The binder covers one flank of the energy transducer TonB from Desulfomicrobium, a surface made up of a helix, the edge of a neighbouring strand and the loop at the start of the chain. The binder is a nanobody, numbered sequentially along its chain rather than by an antibody scheme. Every structure and effect described here comes from computation, and none has been measured.

Target: MPEYPREARRLGKDGTVVLKLSLDAAGKVEAVEVLESAGYGMDESASIAAKFSRFSPARAGGRPVPCQVILPVRFSLR

Starting nanobody: QVQLQESGGGLVQAGGSLRLSCAASGRTSSIDAMGWFRQAPGKEREFVAAISLSSGITNYADSVKGRFTISRDNAKNTVYLQMNSLKPEDTAVYYCAAVVDLSDGLFIRYWGQGTQVTVSS

In silico complex, binder last:
């Protein structure tokens, strides 16, 4: 889970960052692109969290394969 | 072309504190973020904390929030992990990691050799 940025928390800003992740066959993240920005440090927080994360690999015919994933990252102060 | 050297591990009693350091060398100006992972015996390596070297934005695993603090000293190309209120469950080898962004959203990770942290009850 990405940390809520201090600036966004101070200003009471919520938002959603949409990332495109490229995963290898082991589920390791090889690339991160921001498709939809939320600003206020949220993009950087989401991107850093993704770069340090591992995901379950995609499978084709039961074999793990590389893939691209669209990942919305929601920031909410509720 | 980035080398990472951890230090500061050791044995400590539950409730105690330790401070880990990770010094980067080589092409350090290319490092975008640094962080810590840990691996306990028989478990997979898990994320602990990360910090952006440019913005200072931090991320923490839920299991360490409120107890661990990551910080940076860009002049020394070093990051620190202050670990307070240590529990036996924090026992692990702690690994430093660095991320270097390449083109087109690609990036590369570098790893240190690890430092042992043992928390006795």
């Amino acid at each position: 889970m990405p940390e809520y940025p201090r600036e966004a928390r101070r200003l009471g800003k919520d938002g959603t960052v949409v990332l495109k992740l490229s995963l290898d066959a082991a589920g390791k993240v090889e690339a991160v692109e921001v498709l939809e920005s939320a600003g206020y440090g949220m993009d950087e927080s989401a991107s850093i969290a993704a770069k340090f994360s591992r995901f379950s690999p995609a499978r084709a015919g039961g074999r793990p394969v590389p893939c691209q994933v669209i990942l919305p990252v929601r920031f909410s102060l509720r | 072309q980035v080398q990472l050297q951890e230090s500061g591990g050791g044995l400590v009693q539950a409730g105690g504190s330790l401070r880990l350091s990770c010094a980067a060398s080589g092409r350090t100006s290319s490092i975008d973020a640094m962080g810590w992972f840990r691996q306990a015996p028989g478990k997979e390596r898990e994320f602990v904390a990360a910090i952006s070297l440019s913005s200072g934005i931090t991320n923490y695993a839920d299991s360490v929030k409120g107890r661990f603090t990551i910080s940076r000293d860009n002049a020394k190309n070093t990051v620190y992990l202050q670990m307070n209120s240590l529990k036996p469950e924090d026992t692990a080898v702690y690994y430093c990691a660095a991320v270097v962004d390449l083109s087109d959203g690609l990036f590369i990770r570098y790893w240190g050799q690890g430092t042992q942290v043992t928390v006795s009850s």

Initially, the binder's A33, F37, F47, A50 and V99 surround F52 of the target helix, while CDR2 lies near the target's E44 and S45. CDR3 runs along the target strand from V29 to V32 and reaches the target's K51. Each mutant is compared with the template, the best design up to that point, which is at first the starting nanobody.

With L53V/V99P/F107N/R109I, the binder may well hold the target less tightly. In the template, V99 rests on the target's F52, F107 lies across its V29, E30, A31 and K51, and R109 hydrogen-bonds to the backbone of its V29 and K51; L53 has no steady contact. The mutant cannot be placed reliably on the target, and no single replacement can be blamed.

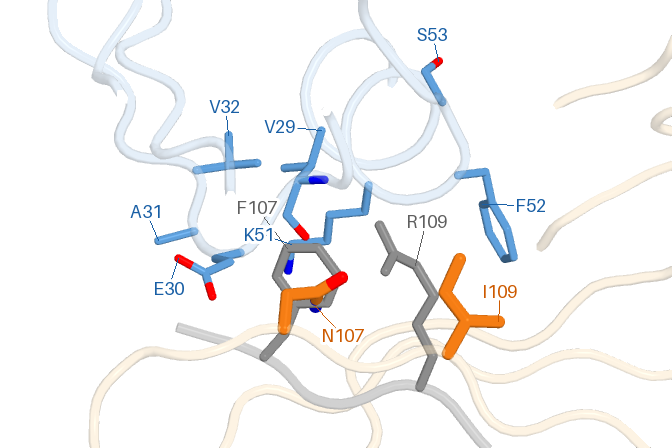
F107N and R109I near the target's V29 to V32, K51 and F52, with old side chains gray, new ones orange and target residues blue. These views use one predicted model apiece and draw its polar contacts as dashes; the description keeps to bonds found in a majority of the models.

Once F107A is in the sequence, predicted affinity is lower. Alanine removes the ring that bridges the target's strand and helix, and the binding mode becomes uncertain. A methyl group is probably too small to fill that space.

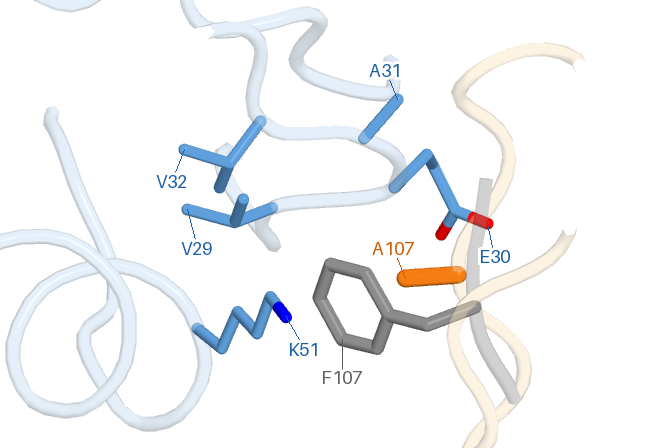
F107A beside the target's V29 to V32 and K51.

For N59K, the predicted affinity improves on the template. The CDR2 asparagine only grazes the start of the target chain and its helix. Lysine hydrogen-bonds to the backbone of the target's M1 and leans on its A49, plausibly because it combines a longer hydrocarbon stem with a terminal donor. Elsewhere, the binder's D32 gains a salt bridge to the target's K51. This mutant becomes the template.

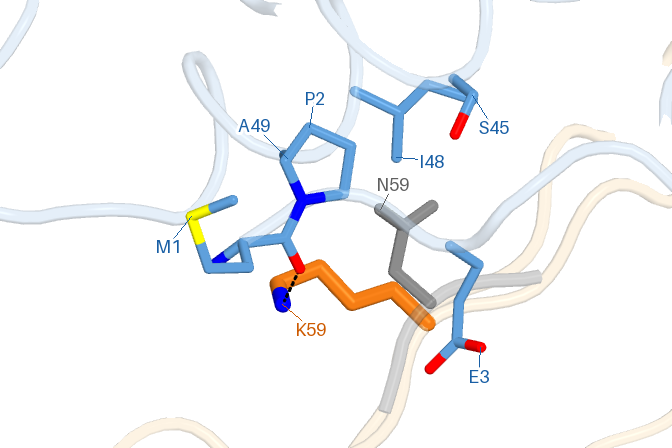
N59K among the target's M1, P2, E3, S45, I48 and A49.

Mutant F107K is computed to be strongly affinity-lowering. The ring's contacts with the target's strand and K51 give way to an unresolved binding mode. A flexible, charged chain is presumably a poor substitute for a flat nonpolar surface, especially beside another lysine.

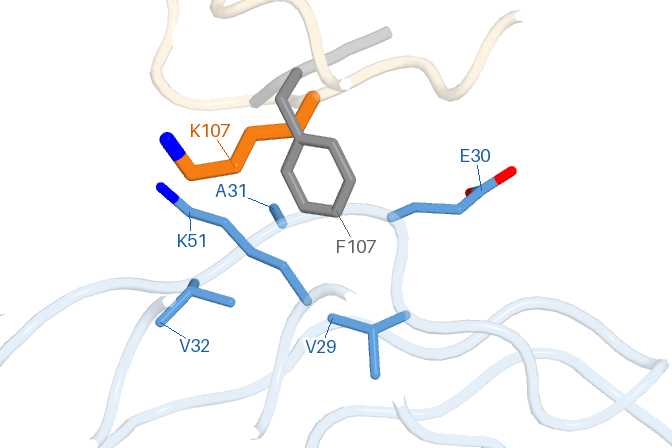
F107K beside the target's V29 to V32 and K51.

The expectation is that M34Y/S54R weakens binding. Binder position 34 only brushes the target's F52 with either side chain. S54 hydrogen-bonds to the target's E44, whereas arginine ends up near the like charge of its K51, and the salt bridge from the binder's D32 disappears. Repulsion is a reasonable explanation, although the tyrosine may also contribute.

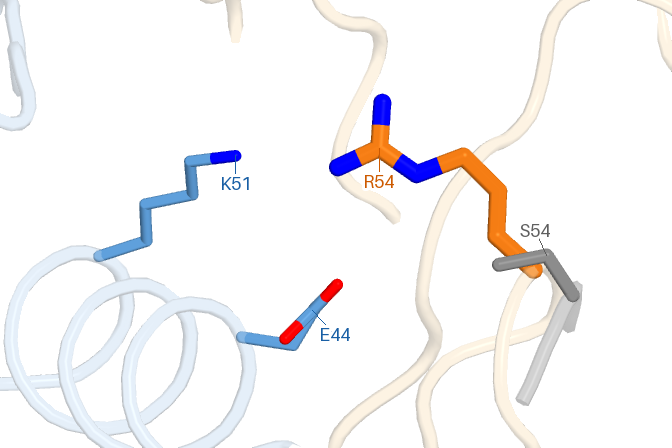
S54R with the target's E44 and K51.

F107N leaves the nanobody a much weaker binder in the prediction. Asparagine keeps the backbone hydrogen bond to the target's E30 and adds a bond to the backbone of its V32, but no longer lies against its V29 or K51. The binder's G105, L106 and R109 also lose contacts with the strand, which new contacts from its A33 and A50 to the target's I48 apparently cannot offset. The ring seems to seat CDR3 as a whole.

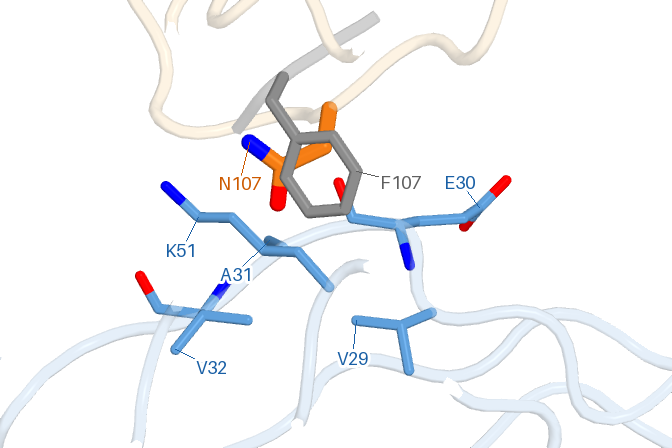
F107N beside the target's V29 to V32 and K51.

With S52T/V99G/G105P/L106N, the binder is expected to hold the target far less tightly. In the template, these positions contact the target's E44, F52, V32 and A31, respectively; the mutant has no dependable placement. Proline lacks an amide hydrogen and could disrupt backbone pairing with the strand, while glycine removes nonpolar surface beside the target's F52, but neither effect is isolated.

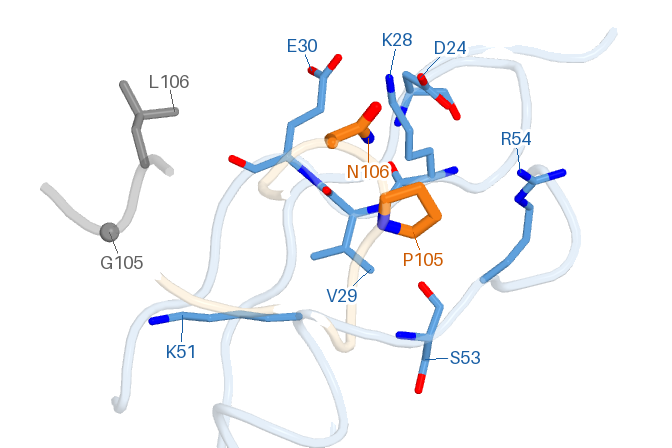
L106N and G105P laid onto the template's pose, with the target's K28, V29, E30 and K51 among the residues drawn.

Once G105H/L106R is in the sequence, predicted affinity is higher. Histidine preserves the backbone hydrogen bond to the target's V32 and adds contact with its E33, while arginine rests on its A31 as leucine did. The added surface may help, as may positive charge near an acidic strand, though no new salt bridge appears. Both replacements pass into the template.

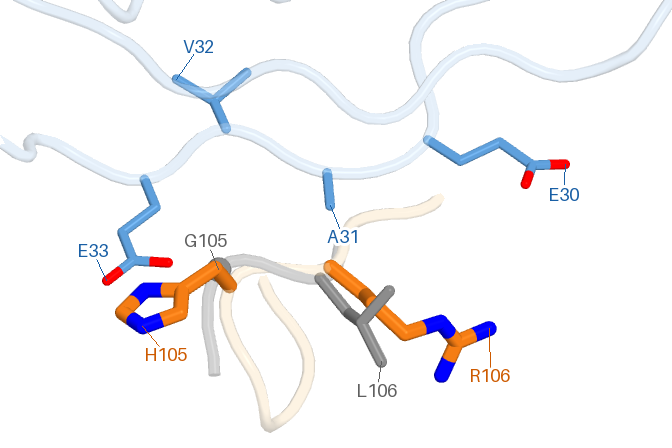
G105H and L106R along the target's E30, A31, V32 and E33.

For D101N/R109N, the predicted affinity falls below that of the template. The salt bridge from D101 to the target's K51 becomes a hydrogen bond. Asparagine at 109 sheds the charge that lay near the target's K28, but also loses the bonds to the backbone of its V29 and K51 and makes only glancing contact. Either loss could matter.

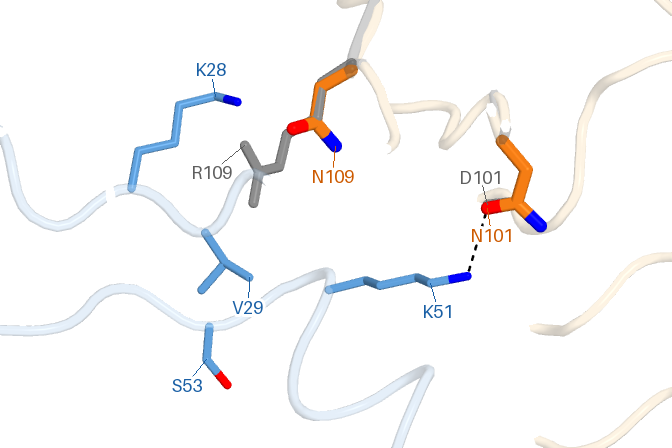
R109N and D101N near the target's K28, V29, K51 and S53.

Mutant S54G/H105F is computed to be roughly affinity-preserving. Glycine gives up what is now only a marginal contact with the target's E44. Phenylalanine reproduces both the backbone bond to the target's V32 and the contact with its E33, suggesting that either ring serves. The template is kept.

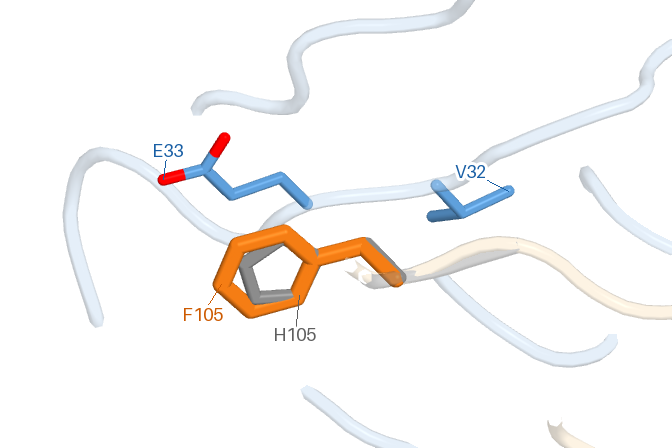
H105F against the target's V32 and E33.

The expectation is that S52N/I57T/K59R/R106H weakens binding. Position 52 loses its hydrogen bond to the target's E44, and threonine withdraws from the target's E44 and S45. Arginine at 59 retains the target's A49 but not its M1 or E3. Histidine at 106 adds contact with the target's E30, so the likelier cause is the thinning of contacts across CDR2.

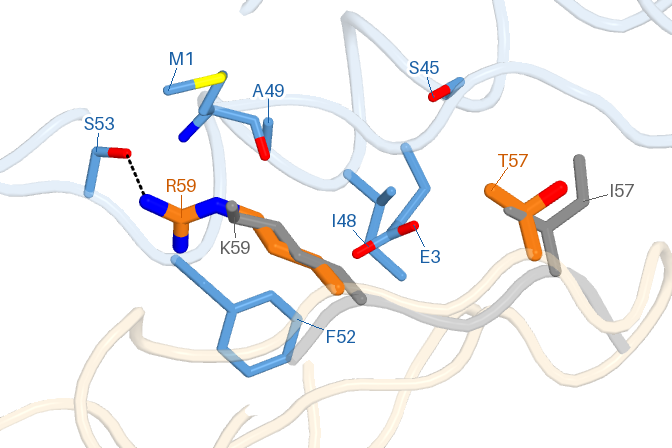
K59R and I57T near the target's M1, E3, S45, I48 and A49.

D32V/R106K/F107E/R109V leaves the nanobody a much weaker binder in the prediction. The replacements remove an acidic partner of the target's K51, the ring over its strand and the arginine that bonds to its backbone, and no trustworthy complex emerges. The result fits the earlier losses at binder position 107 without being attributable to that position alone.

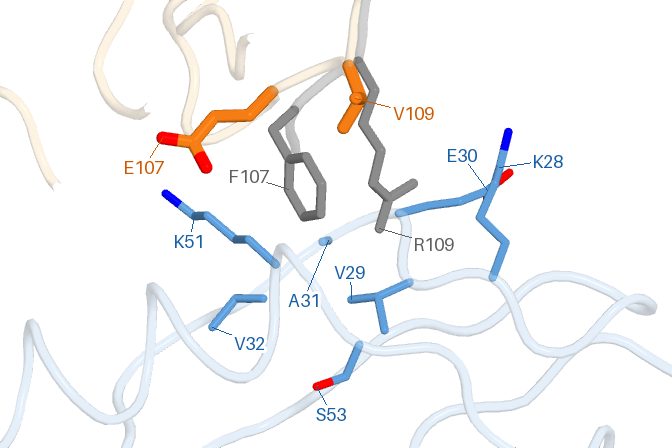
F107E and R109V laid onto the template's pose, near the target's K28 to V32 and K51.

With A33Q/G35V/S52Y/F107Y, the binder is expected to hold the target far less tightly. Tyrosine at 107 keeps the phenylalanine's contacts and adds bonds to the target backbone, while tyrosine at 52 meets the target's E44 and valine its F52. However, the binder shifts: its positions 33, 47 and 50 lose their hold on the target's F52, and its D32 loses the salt bridge. Crowding by the larger residues facing the helix is a plausible cause.

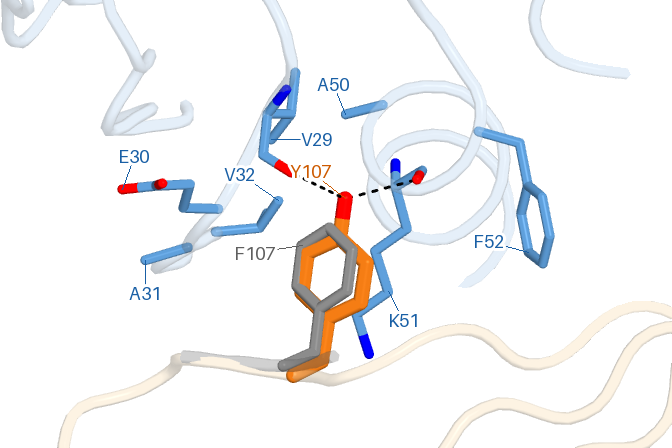
F107Y among the target's V29 to V32, A50, K51 and F52.

Once S55A is in the sequence, predicted affinity is essentially unchanged. Serine hydrogen-bonds to the target's E44 and alanine makes no lasting contact, so this bond appears to contribute little. The template stays as it is.

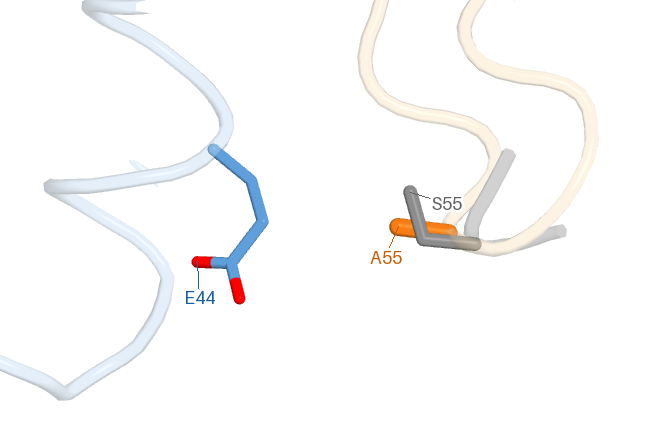
S55A beside the target's E44.

For S52G/L53V/S55A/R109I, the predicted affinity improves on the template. The serine hydrogen bonds to the target's E44 give way to bonds from the binder backbone at 54, 55 and 56, with G52 and V53 only skimming that glutamate. Glycine may let the loop settle around the carboxylate. The binder's I57 also reaches the target's P5. Isoleucine at 109 trades the arginine's hydrogen bonds and its charge near the target's K28 for contact with the target's F52, which the binder's A33 relinquishes. The credit cannot be divided, and all four replacements are carried forward. Since L53V and R109I also appear in the first mutant, neither is prohibitive in itself.

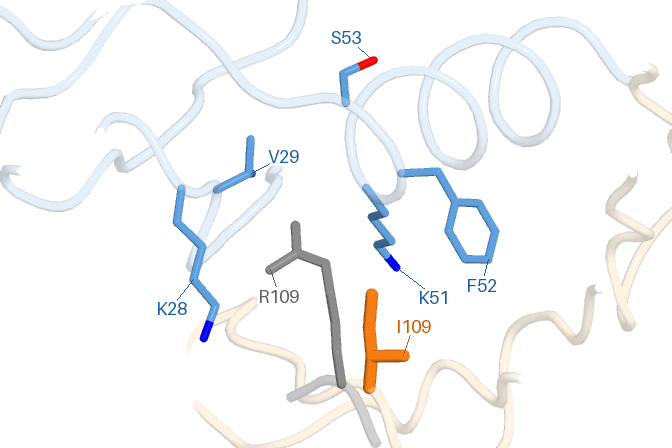
R109I near the target's K28, V29, K51, F52 and S53.

Mutant S54N/D101A is computed to be roughly affinity-preserving. Position 54 bonds to the target's E44 through its backbone with either side chain. Alanine abandons the salt bridge to the target's K51 at no evident cost, perhaps because the template also pairs that lysine with the binder's D32. The template is retained.

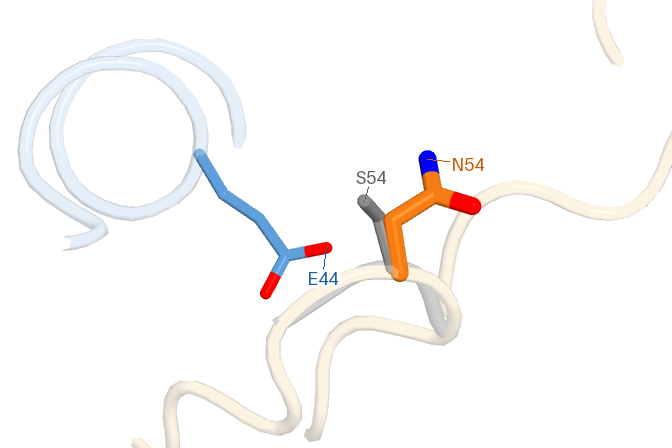
S54N beside the target's E44.

The best design therefore carries S52G/L53V/S55A/N59K/G105H/L106R/R109I. It is predicted to bind far better than the starting nanobody, with a confidently modelled interface.

Final nanobody: QVQLQESGGGLVQAGGSLRLSCAASGRTSSIDAMGWFRQAPGKEREFVAAIGVSAGITKYADSVKGRFTISRDNAKNTVYLQMNSLKPEDTAVYYCAAVVDLSDHRFIIYWGQGTQVTVSS

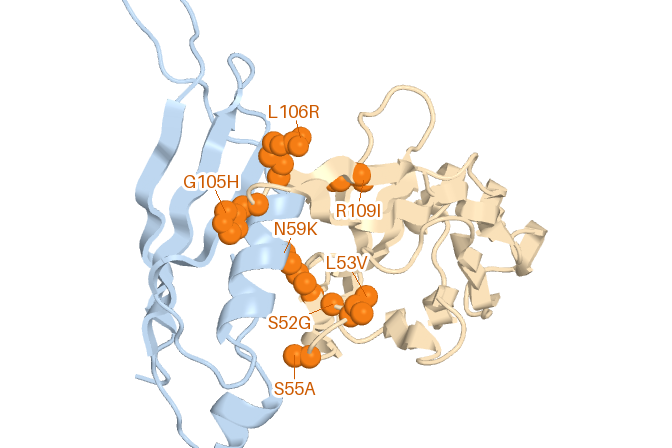
The whole final complex, with the target pale blue, the binder pale orange and side chains that differ from the start as orange spheres.

The predictions favor a binder that encloses the target's F52 with nonpolar side chains, here F37, F47, A50, V99 and I109, and bridges the target's strand and helix with an aromatic ring at 107. Binder positions 105 and 107 should keep their backbone pairing with the target's V32 and E30, and either histidine or phenylalanine at 105 can cover its E33. The target's E44 is well served by the backbone of a CDR2 loop with small side chains, alongside I57. Lysine suits binder position 59, near the start of the target chain, where the binder's K65 also pairs with the target's E3. The target's K51 has acidic partners in the binder's D32 and D101, although the latter appears dispensable. The clearest thing to avoid is a small, polar or charged substitute for the ring at 107. On the weaker evidence of combined replacements, the predictions also disfavor proline in CDR3, added bulk facing the helix and arginine at binder position 54.